Side-chain replacements in an antibody Fv against a pentapeptide repeat protein

The target was a pentapeptide repeat-containing protein from Burkholderia pseudomallei: MSTLSGNFFVLKNVDSDKILWQGIAASATAAIEAAVATGADLNGIDMCGFDLTGLSCGCAKMAGAEYKGATLRNANLAGSDFTGATFAGADLRGANFGGCVMKGANLSGAMVDEGTSFKGTEW

The starting binder was an antibody Fv, the variable domains of a heavy chain (HC) and a light chain (LC): VH: QVQLVQSGAEVKKPGSSVKVSCKASGYISTDLLLHWVRQAPGQGLEWIGVILLEDELAAYNQKFKGRATITADKSTSTAYMELSSLRSEDTAVYYCARLFDEDEDEDDLGDVWGQGTLVTVSS VL: QIQLTQSPSSLSASVGDRVTITCSASSSNRWFYWYQQKPGKAPKAWIYKISNLASGVPSRFSGSGSGTDYTLTISSLQPEDFATYYCQQLGSSGITFGGGTKVEIK

Numbering is sequential along each chain. Antibody residues always carry HC or LC, and unprefixed residues belong to the target. Every statement about binding rests on a computed assessment of a modelled structure, with nothing measured.

The site lay near the target's N terminus. The heavy chain gathered around Phe8 and Ile24, hydrophobic residues in the target's strands, while its CDR-H2 loop made backbone hydrogen bonds with Leu4 and Gly6. The light chain met Val10, Lys12 and the target loop carrying Asp17, Lys18 and Ile19. Each variant was built on, and compared with, the best design so far, called the current lead.

The first variant combined LC Ser92 to Arg with LC Ser93 to Thr in CDR-L3. LC Ser92 had paired its backbone with Val10, and LC Ser93 had only grazed Phe8. The modelled interface improved greatly, and this variant became the current lead. LC Arg92 kept the backbone bond and added a salt bridge with Asp46, a hydrogen bond to the Cys48 backbone and packing against Phe50, while LC Thr93 rested on Phe9. Arginine's reach and charge probably suited this acidic and aromatic patch, although either replacement could have contributed.

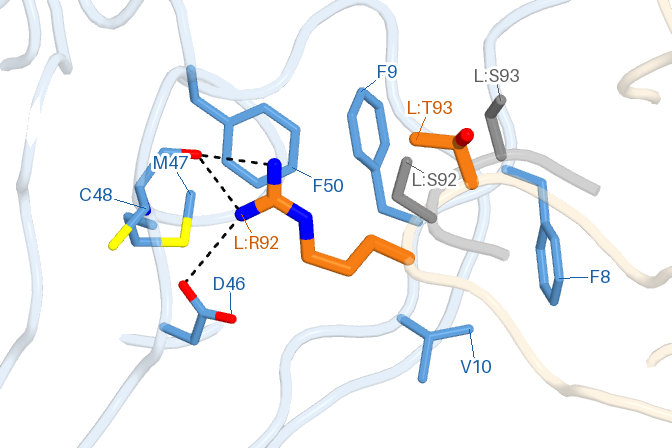
LC Ser92 to Arg and LC Ser93 to Thr near Phe9, Val10, Asp46 and Phe50, with old side chains gray, new ones orange and target residues blue. Here and below, any dashes link polar atoms that lie close in one sampled model; some don't hold up in repeat predictions, and the text doesn't count them.

Next came HC Ala58 to Gly with HC Glu102 to Leu. The alanine's backbone had bonded to Leu4 and Gly6, and the glutamate had touched Lys18 and hydrogen-bonded to the Ile19 backbone. The pair was predicted to be neutral and was not kept. HC Gly58 held only the Gly6 bond, and HC Leu102 lay against Ile19, so new hydrophobic contact may have offset the lost hydrogen bonds.

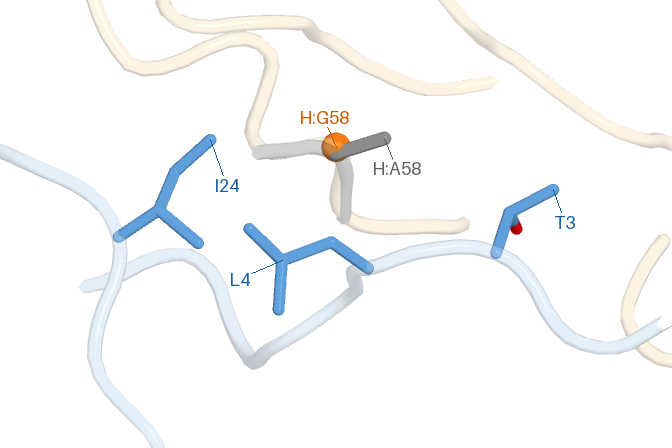
HC Ala58 to Gly, beside target Thr3, Leu4 and Ile24.

HC Val50 to Arg was paired with LC Trp31 to Tyr. The valine had contacted Phe8 and Ile24, while the tryptophan had covered Lys12 and Asp17 through Ile19, bonding to the Asp17 backbone. The modelled interface deteriorated sharply. The antibody could not be placed reliably, so its new contacts were unknown. A charge in a hydrophobic patch and a smaller ring against the loop were both plausible causes.

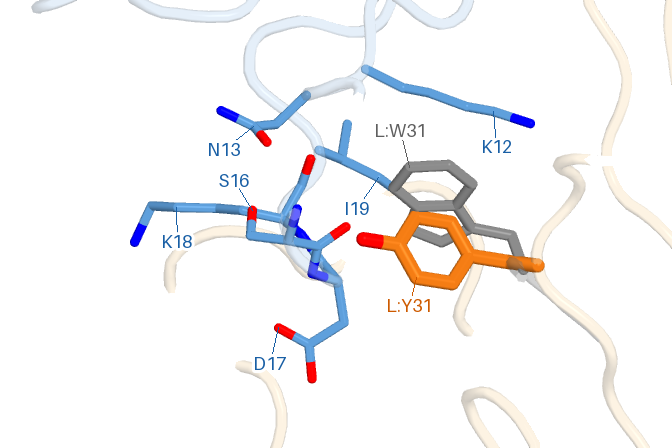
LC Trp31 to Tyr, laid onto the current lead's pose, near target Lys12, Asp17, Lys18 and Ile19.

Another variant carried LC Arg30 to Lys and LC Arg92 to Ser. The former arginine had bonded to the backbones of Asp15 and Ser16, and the latter had reached Asp46, Cys48 and Phe50. This combination was predicted to be deleterious. LC Lys30 merely brushed its neighbours, LC Ser92 retained only the Val10 bond, and LC Thr93 left Phe9. The shorter side chains apparently could not supply the same polar contacts.

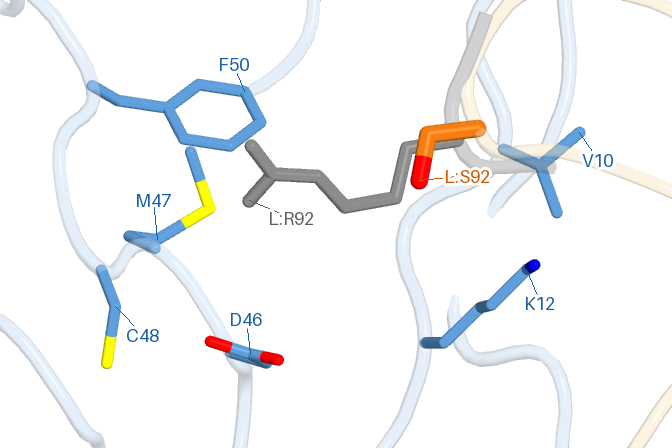
LC Arg92 to Ser, with target Val10, Asp46, Cys48 and Phe50.

HC Ile51 to Val trimmed a CDR-H2 residue that had scarcely met Ile24. The replacement was predicted to be beneficial and was carried forward. The valine itself only skimmed Thr3 and Ile24, but hydrogen bonds appeared from the backbones of HC Glu56 to Leu4, HC Ala72 to Thr3 and HC Phe100 to Gln22, while HC Leu57 left Ser5. The effect was probably indirect, with the smaller side chain letting nearby backbone settle differently.

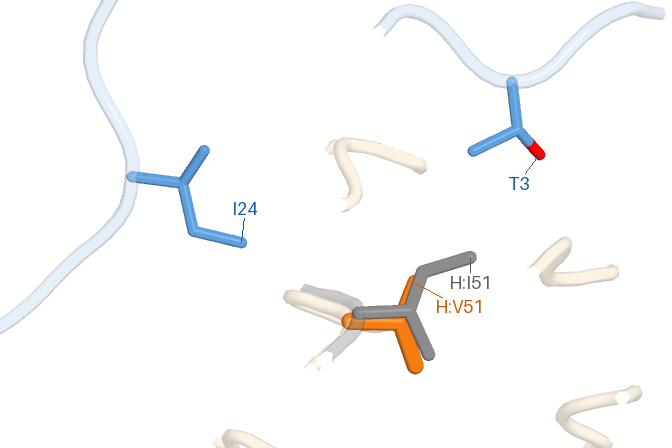
HC Ile51 to Val, near target Thr3 and Ile24.

HC Ala58 to Tyr and LC Arg30 to Tyr followed. In the current lead, the alanine paired with Leu4 and Gly6, and the arginine bonded to the Asp15 backbone. Here the modelled interface deteriorated. HC Tyr58 added packing from Thr3 to Ser5, and LC Tyr30 reached Lys12 and Asp46, but HC Ala59 lost Ile24 and LC Leu90 lost Lys12. The rings may have made their contacts at their neighbours' expense.

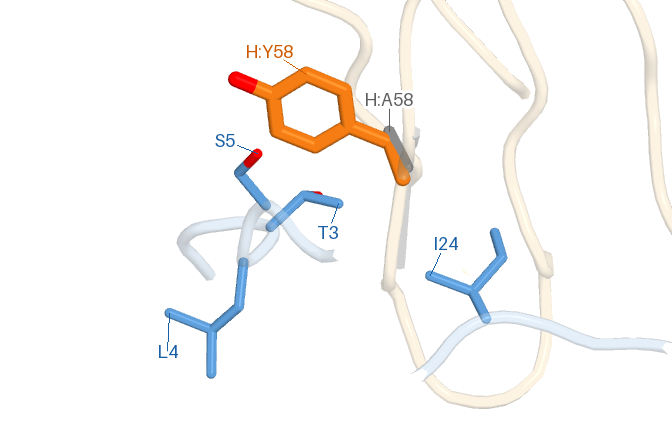
HC Ala58 to Tyr, alongside target Thr3, Leu4, Ser5 and Ile24.

HC Glu56 to Leu was combined with LC Gly91 to Thr. The glutamate had engaged Leu4 through backbone alone, and the glycine had lightly touched Val10 and Lys12. The modelled interface improved, and both replacements entered the current lead. HC Leu56 kept the backbone bond and leaned on Thr3, whereas LC Thr91 hardly met Val10. Nearby, LC Trp31 gained Val10 and LC Arg92 bonded to the Asp46 backbone, though some other contacts lapsed. Added nonpolar packing or a less flexible CDR-L3 could explain the gain.

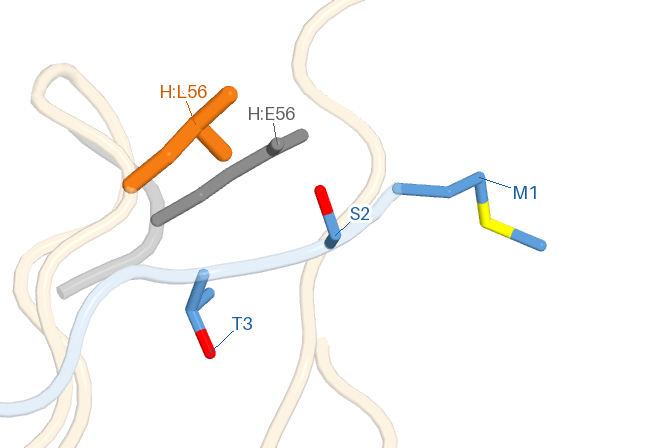
HC Glu56 to Leu, next to target Met1, Ser2 and Thr3.

In CDR-H3, HC Phe100 to Ile altered a residue whose backbone had hydrogen-bonded to Gln22. It was predicted to be deleterious. The isoleucine made no lasting contact, and other heavy-chain packing on Ile19, Gly23 and Ile24 was lost. The ring may have supported the loop's shape in a way that a beta-branched side chain could not.

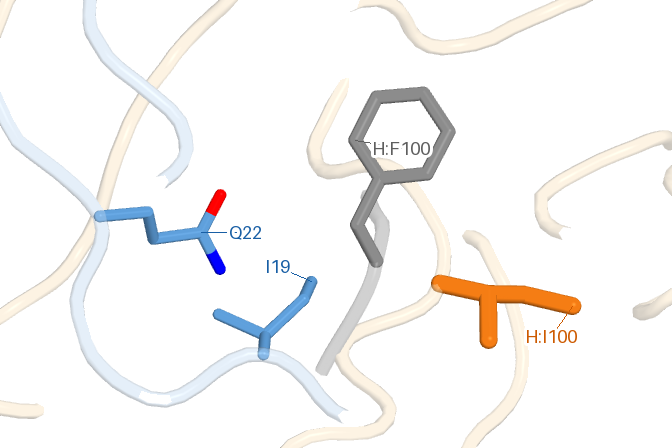
HC Phe100 to Ile, with target Ile19 and Gln22.

The next variant joined HC Leu33 to Tyr with LC Lys49 to Arg. The leucine had spanned Gln22, Gly23 and Ile24, and the lysine had lain against Asp17 and bonded to its backbone. Together they caused the modelled interface to deteriorate. HC Tyr33 traded Gly23 for Phe8, HC Val50 and HC Leu52 lost Ile24, and LC Arg49 had no stable partner. Crowding around Ile24, the lost Asp17 contact, or both may have been responsible.

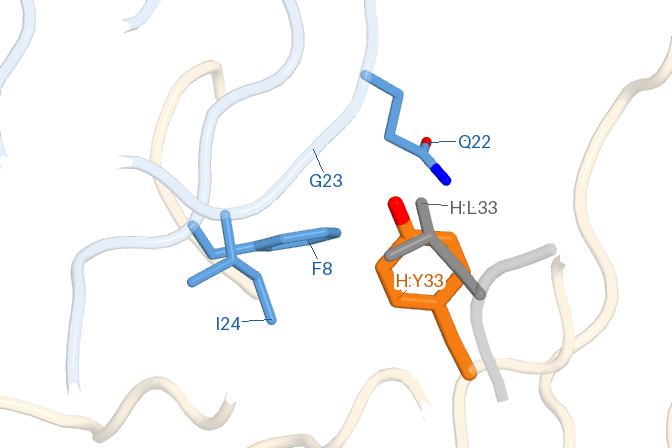
HC Leu33 to Tyr, among target Phe8, Gln22, Gly23 and Ile24.

LC Arg92 to Ser was then made alone, at a residue that had engaged Val10, Asp46, Cys48 and Phe50. It was predicted to be strongly deleterious. The serine only brushed Phe8 and Phe9, and even the Val10 backbone bond disappeared. HC Trp47 also lost Phe8, and HC Glu104 lost its salt bridge with Lys18. This isolated the arginine's contribution and suggested that it helped position the whole Fv.

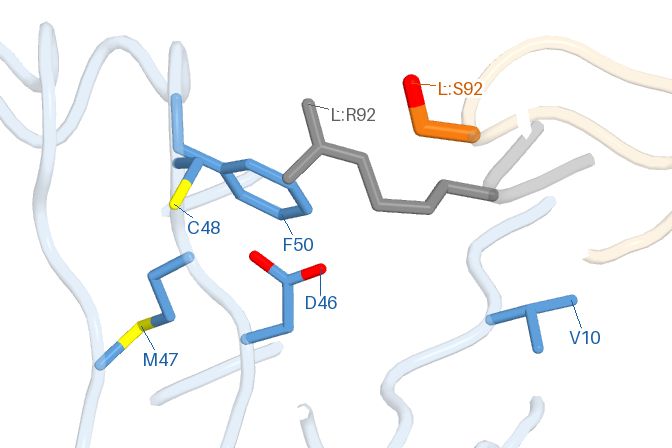
LC Arg92 to Ser, facing target Val10, Asp46, Met47, Cys48 and Phe50.

HC Leu33 to Tyr returned, now with LC Gly94 to Ile. The leucine had covered Gln22 through Ile24, and the glycine had just reached Phe8. The modelled interface deteriorated. HC Tyr33 contacted Phe8, Gly23 and Ile24, while LC Ile94 found no consistent contact. As in the earlier variant with this tyrosine, HC Val50 and HC Leu52 lost Ile24 and HC Phe100 lost Gln22. The repetition pointed to the ring's bulk, although it was never tested alone.

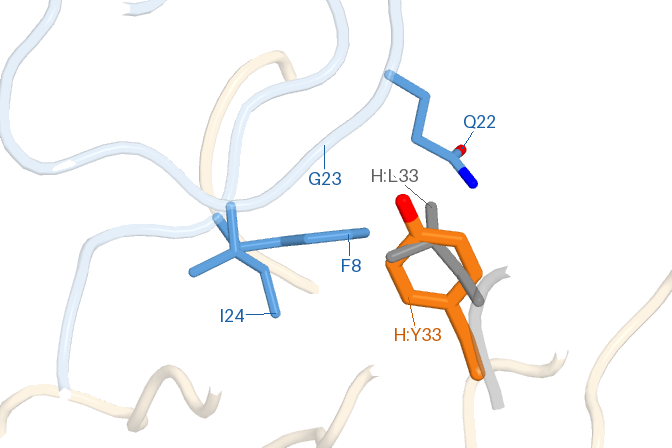
HC Leu33 to Tyr, with target Phe8 and Gln22 through Ile24.

HC Ala59 to Val came with LC Gly94 to Asn. The alanine had nestled among Asn7, Phe8 and Ile24, with the glycine at the edge of Phe8. The two were predicted to be deleterious together. HC Val59 added Gly6 and LC Asn94 stayed marginal, but HC Trp47 lost Phe8 and HC Tyr80 lost Met1. There may have been little spare room around Phe8.

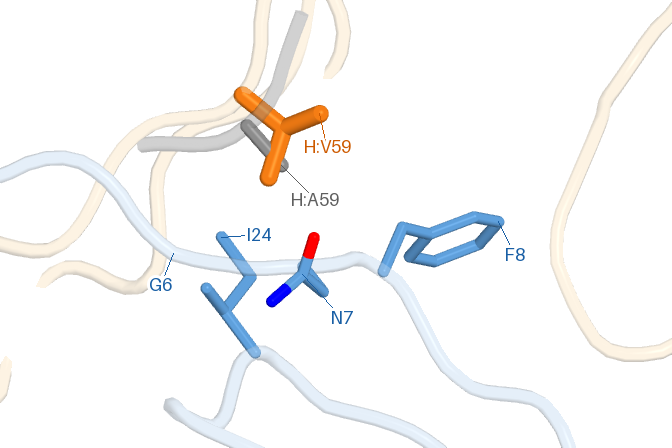
HC Ala59 to Val, near target Gly6, Asn7, Phe8 and Ile24.

HC Leu99 to Ile and LC Leu90 to Lys changed one leucine that had grazed Gln22 and another that had rested on Phe8 and Val10. The modelled interface deteriorated with this pair. HC Ile99 had no steady partner, LC Lys90 kept only Val10, and CDR-H3 contacts with Gln22 and Ile19 fell away. A charge beside hydrophobic residues, or altered branching within CDR-H3, could account for it.

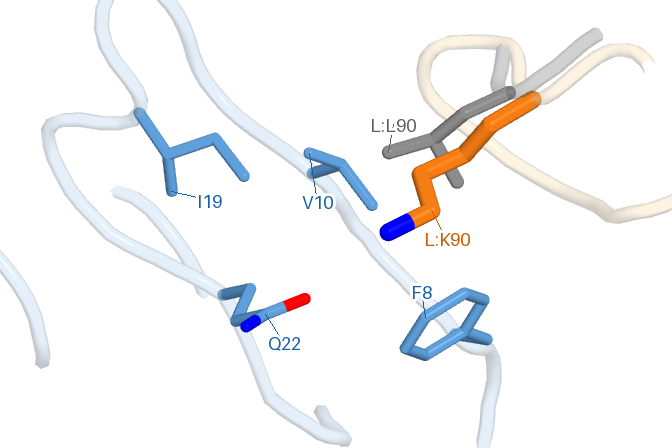
LC Leu90 to Lys, beside target Phe8, Val10, Ile19 and Gln22.

Within CDR-H2, HC Val51 to Tyr accompanied HC Ala58 to Phe. The valine had skimmed Thr3 and Ile24, and the alanine had paired with Leu4 and Gly6. A large deterioration of the modelled interface followed. HC Phe58 kept the backbone bonds and lay along Thr3 to Ser5, and HC Tyr51 remained peripheral, but HC Leu33 and HC Leu52 came off Ile24. The added bulk probably shifted the heavy chain on the hydrophobic patch.

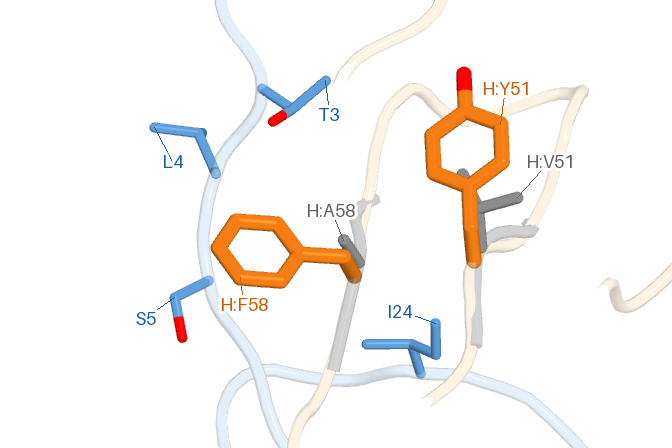
HC Val51 to Tyr and HC Ala58 to Phe, with target Thr3, Leu4, Ser5 and Ile24.

HC Glu104 to Gly and LC Arg92 to Val replaced the salt-bridge partners of Lys18 and Asp46, respectively. The variant was predicted to be highly deleterious. Neither new residue made more than glancing contact, HC Trp47 lost Phe8, and LC Thr93 lost Phe9. Valine seemed a poor substitute for the long, charged arginine, and any cost of removing the glutamate could not be separated.

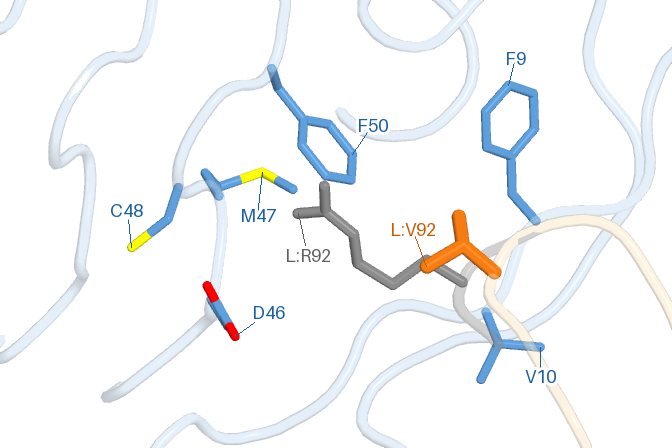
LC Arg92 to Val, near target Phe9, Val10, Asp46 and Phe50.

HC Leu52 to Tyr was a single replacement at a residue resting on Ile24. The modelled interface deteriorated. The tyrosine still met Ile24, and the only loss was the packing of HC Glu104 against Lys18, so the contacts did not clearly explain the result.

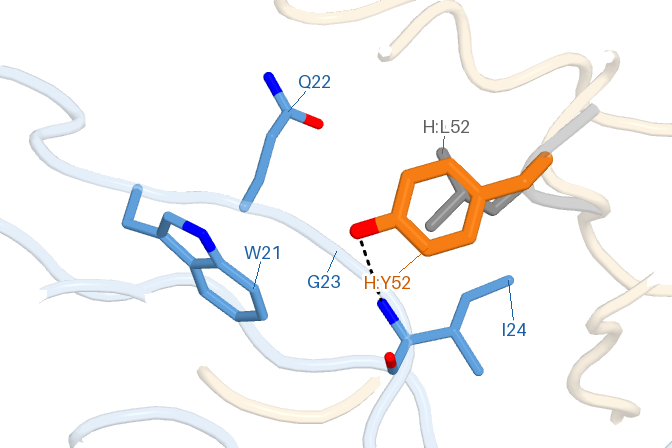
HC Leu52 to Tyr, beside target Trp21 through Ile24.

HC Leu57 to Thr was paired with LC Arg92 to Ser. The leucine had touched Leu4 and Ile24, and the arginine had held Val10 and the Asp46 patch. This variant was predicted to be deleterious. HC Thr57 kept only Ile24, LC Ser92 made faint contact with Phe8 and Phe9, and other heavy-chain packing on Thr3, Phe8 and Ile24 was lost. Losing the arginine was the likely cause, though the contacts did not show why the decline was milder than with serine alone.

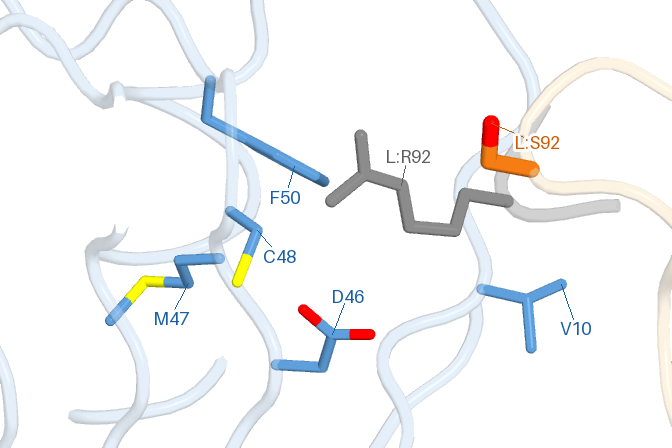
LC Arg92 to Ser, shown with target Val10, Asp46, Cys48 and Phe50.

The best design overall was the seventh variant, carrying HC Ile51 to Val, HC Glu56 to Leu, LC Gly91 to Thr, LC Ser92 to Arg and LC Ser93 to Thr. Its interface was modelled with confidence and was predicted to be far better than that of the start.

Its sequence was: VH: QVQLVQSGAEVKKPGSSVKVSCKASGYISTDLLLHWVRQAPGQGLEWIGVVLLEDLLAAYNQKFKGRATITADKSTSTAYMELSSLRSEDTAVYYCARLFDEDEDEDDLGDVWGQGTLVTVSS VL: QIQLTQSPSSLSASVGDRVTITCSASSSNRWFYWYQQKPGKAPKAWIYKISNLASGVPSRFSGSGSGTDYTLTISSLQPEDFATYYCQQLTRTGITFGGGTKVEIK

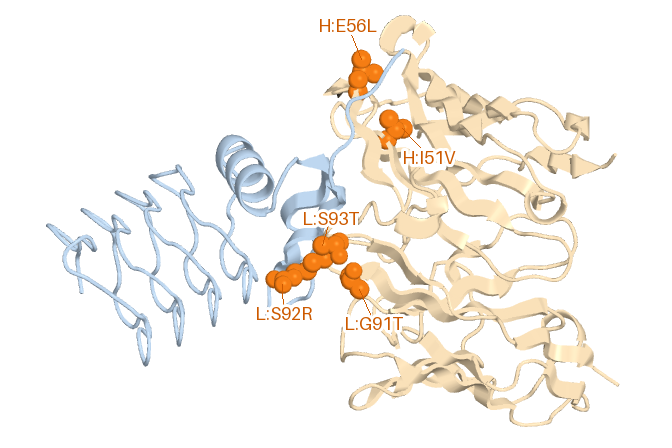
The final complex, with the target pale blue, the binder pale orange and side chains that differ from the start as orange spheres.

The predictions favored, most clearly, a long, positive side chain in the form of LC Arg92, reaching Asp46, Cys48 and Phe50 while its backbone paired with Val10. They also favored compact nonpolar residues around Phe8 and Ile24, namely HC Leu33, HC Val50, HC Leu52, HC Leu57, HC Ala59 and LC Leu90, with HC Trp47 against Phe8. Along the target's N terminus, the preferred arrangement was backbone pairing through HC Leu56 and HC Ala58, with the small HC Val51 nearby. LC Arg30, LC Trp31, LC Lys49 and HC Glu104 supplied complementary charge and aromatic cover for Asp17 through Ile19, and HC Phe100 held Gln22 through its backbone.

The predictions disfavored shortening LC Arg92, exchanging HC Phe100 for isoleucine, placing charges beside Phe8, and adding aromatic bulk in place of HC Leu33, HC Val51, HC Leu52 or HC Ala58, although much of that evidence came from paired replacements. Larger side chains often gained contacts of their own while their neighbours lost hold of Phe8 or Ile24, and the modelled interface fared better when that shared packing stayed intact.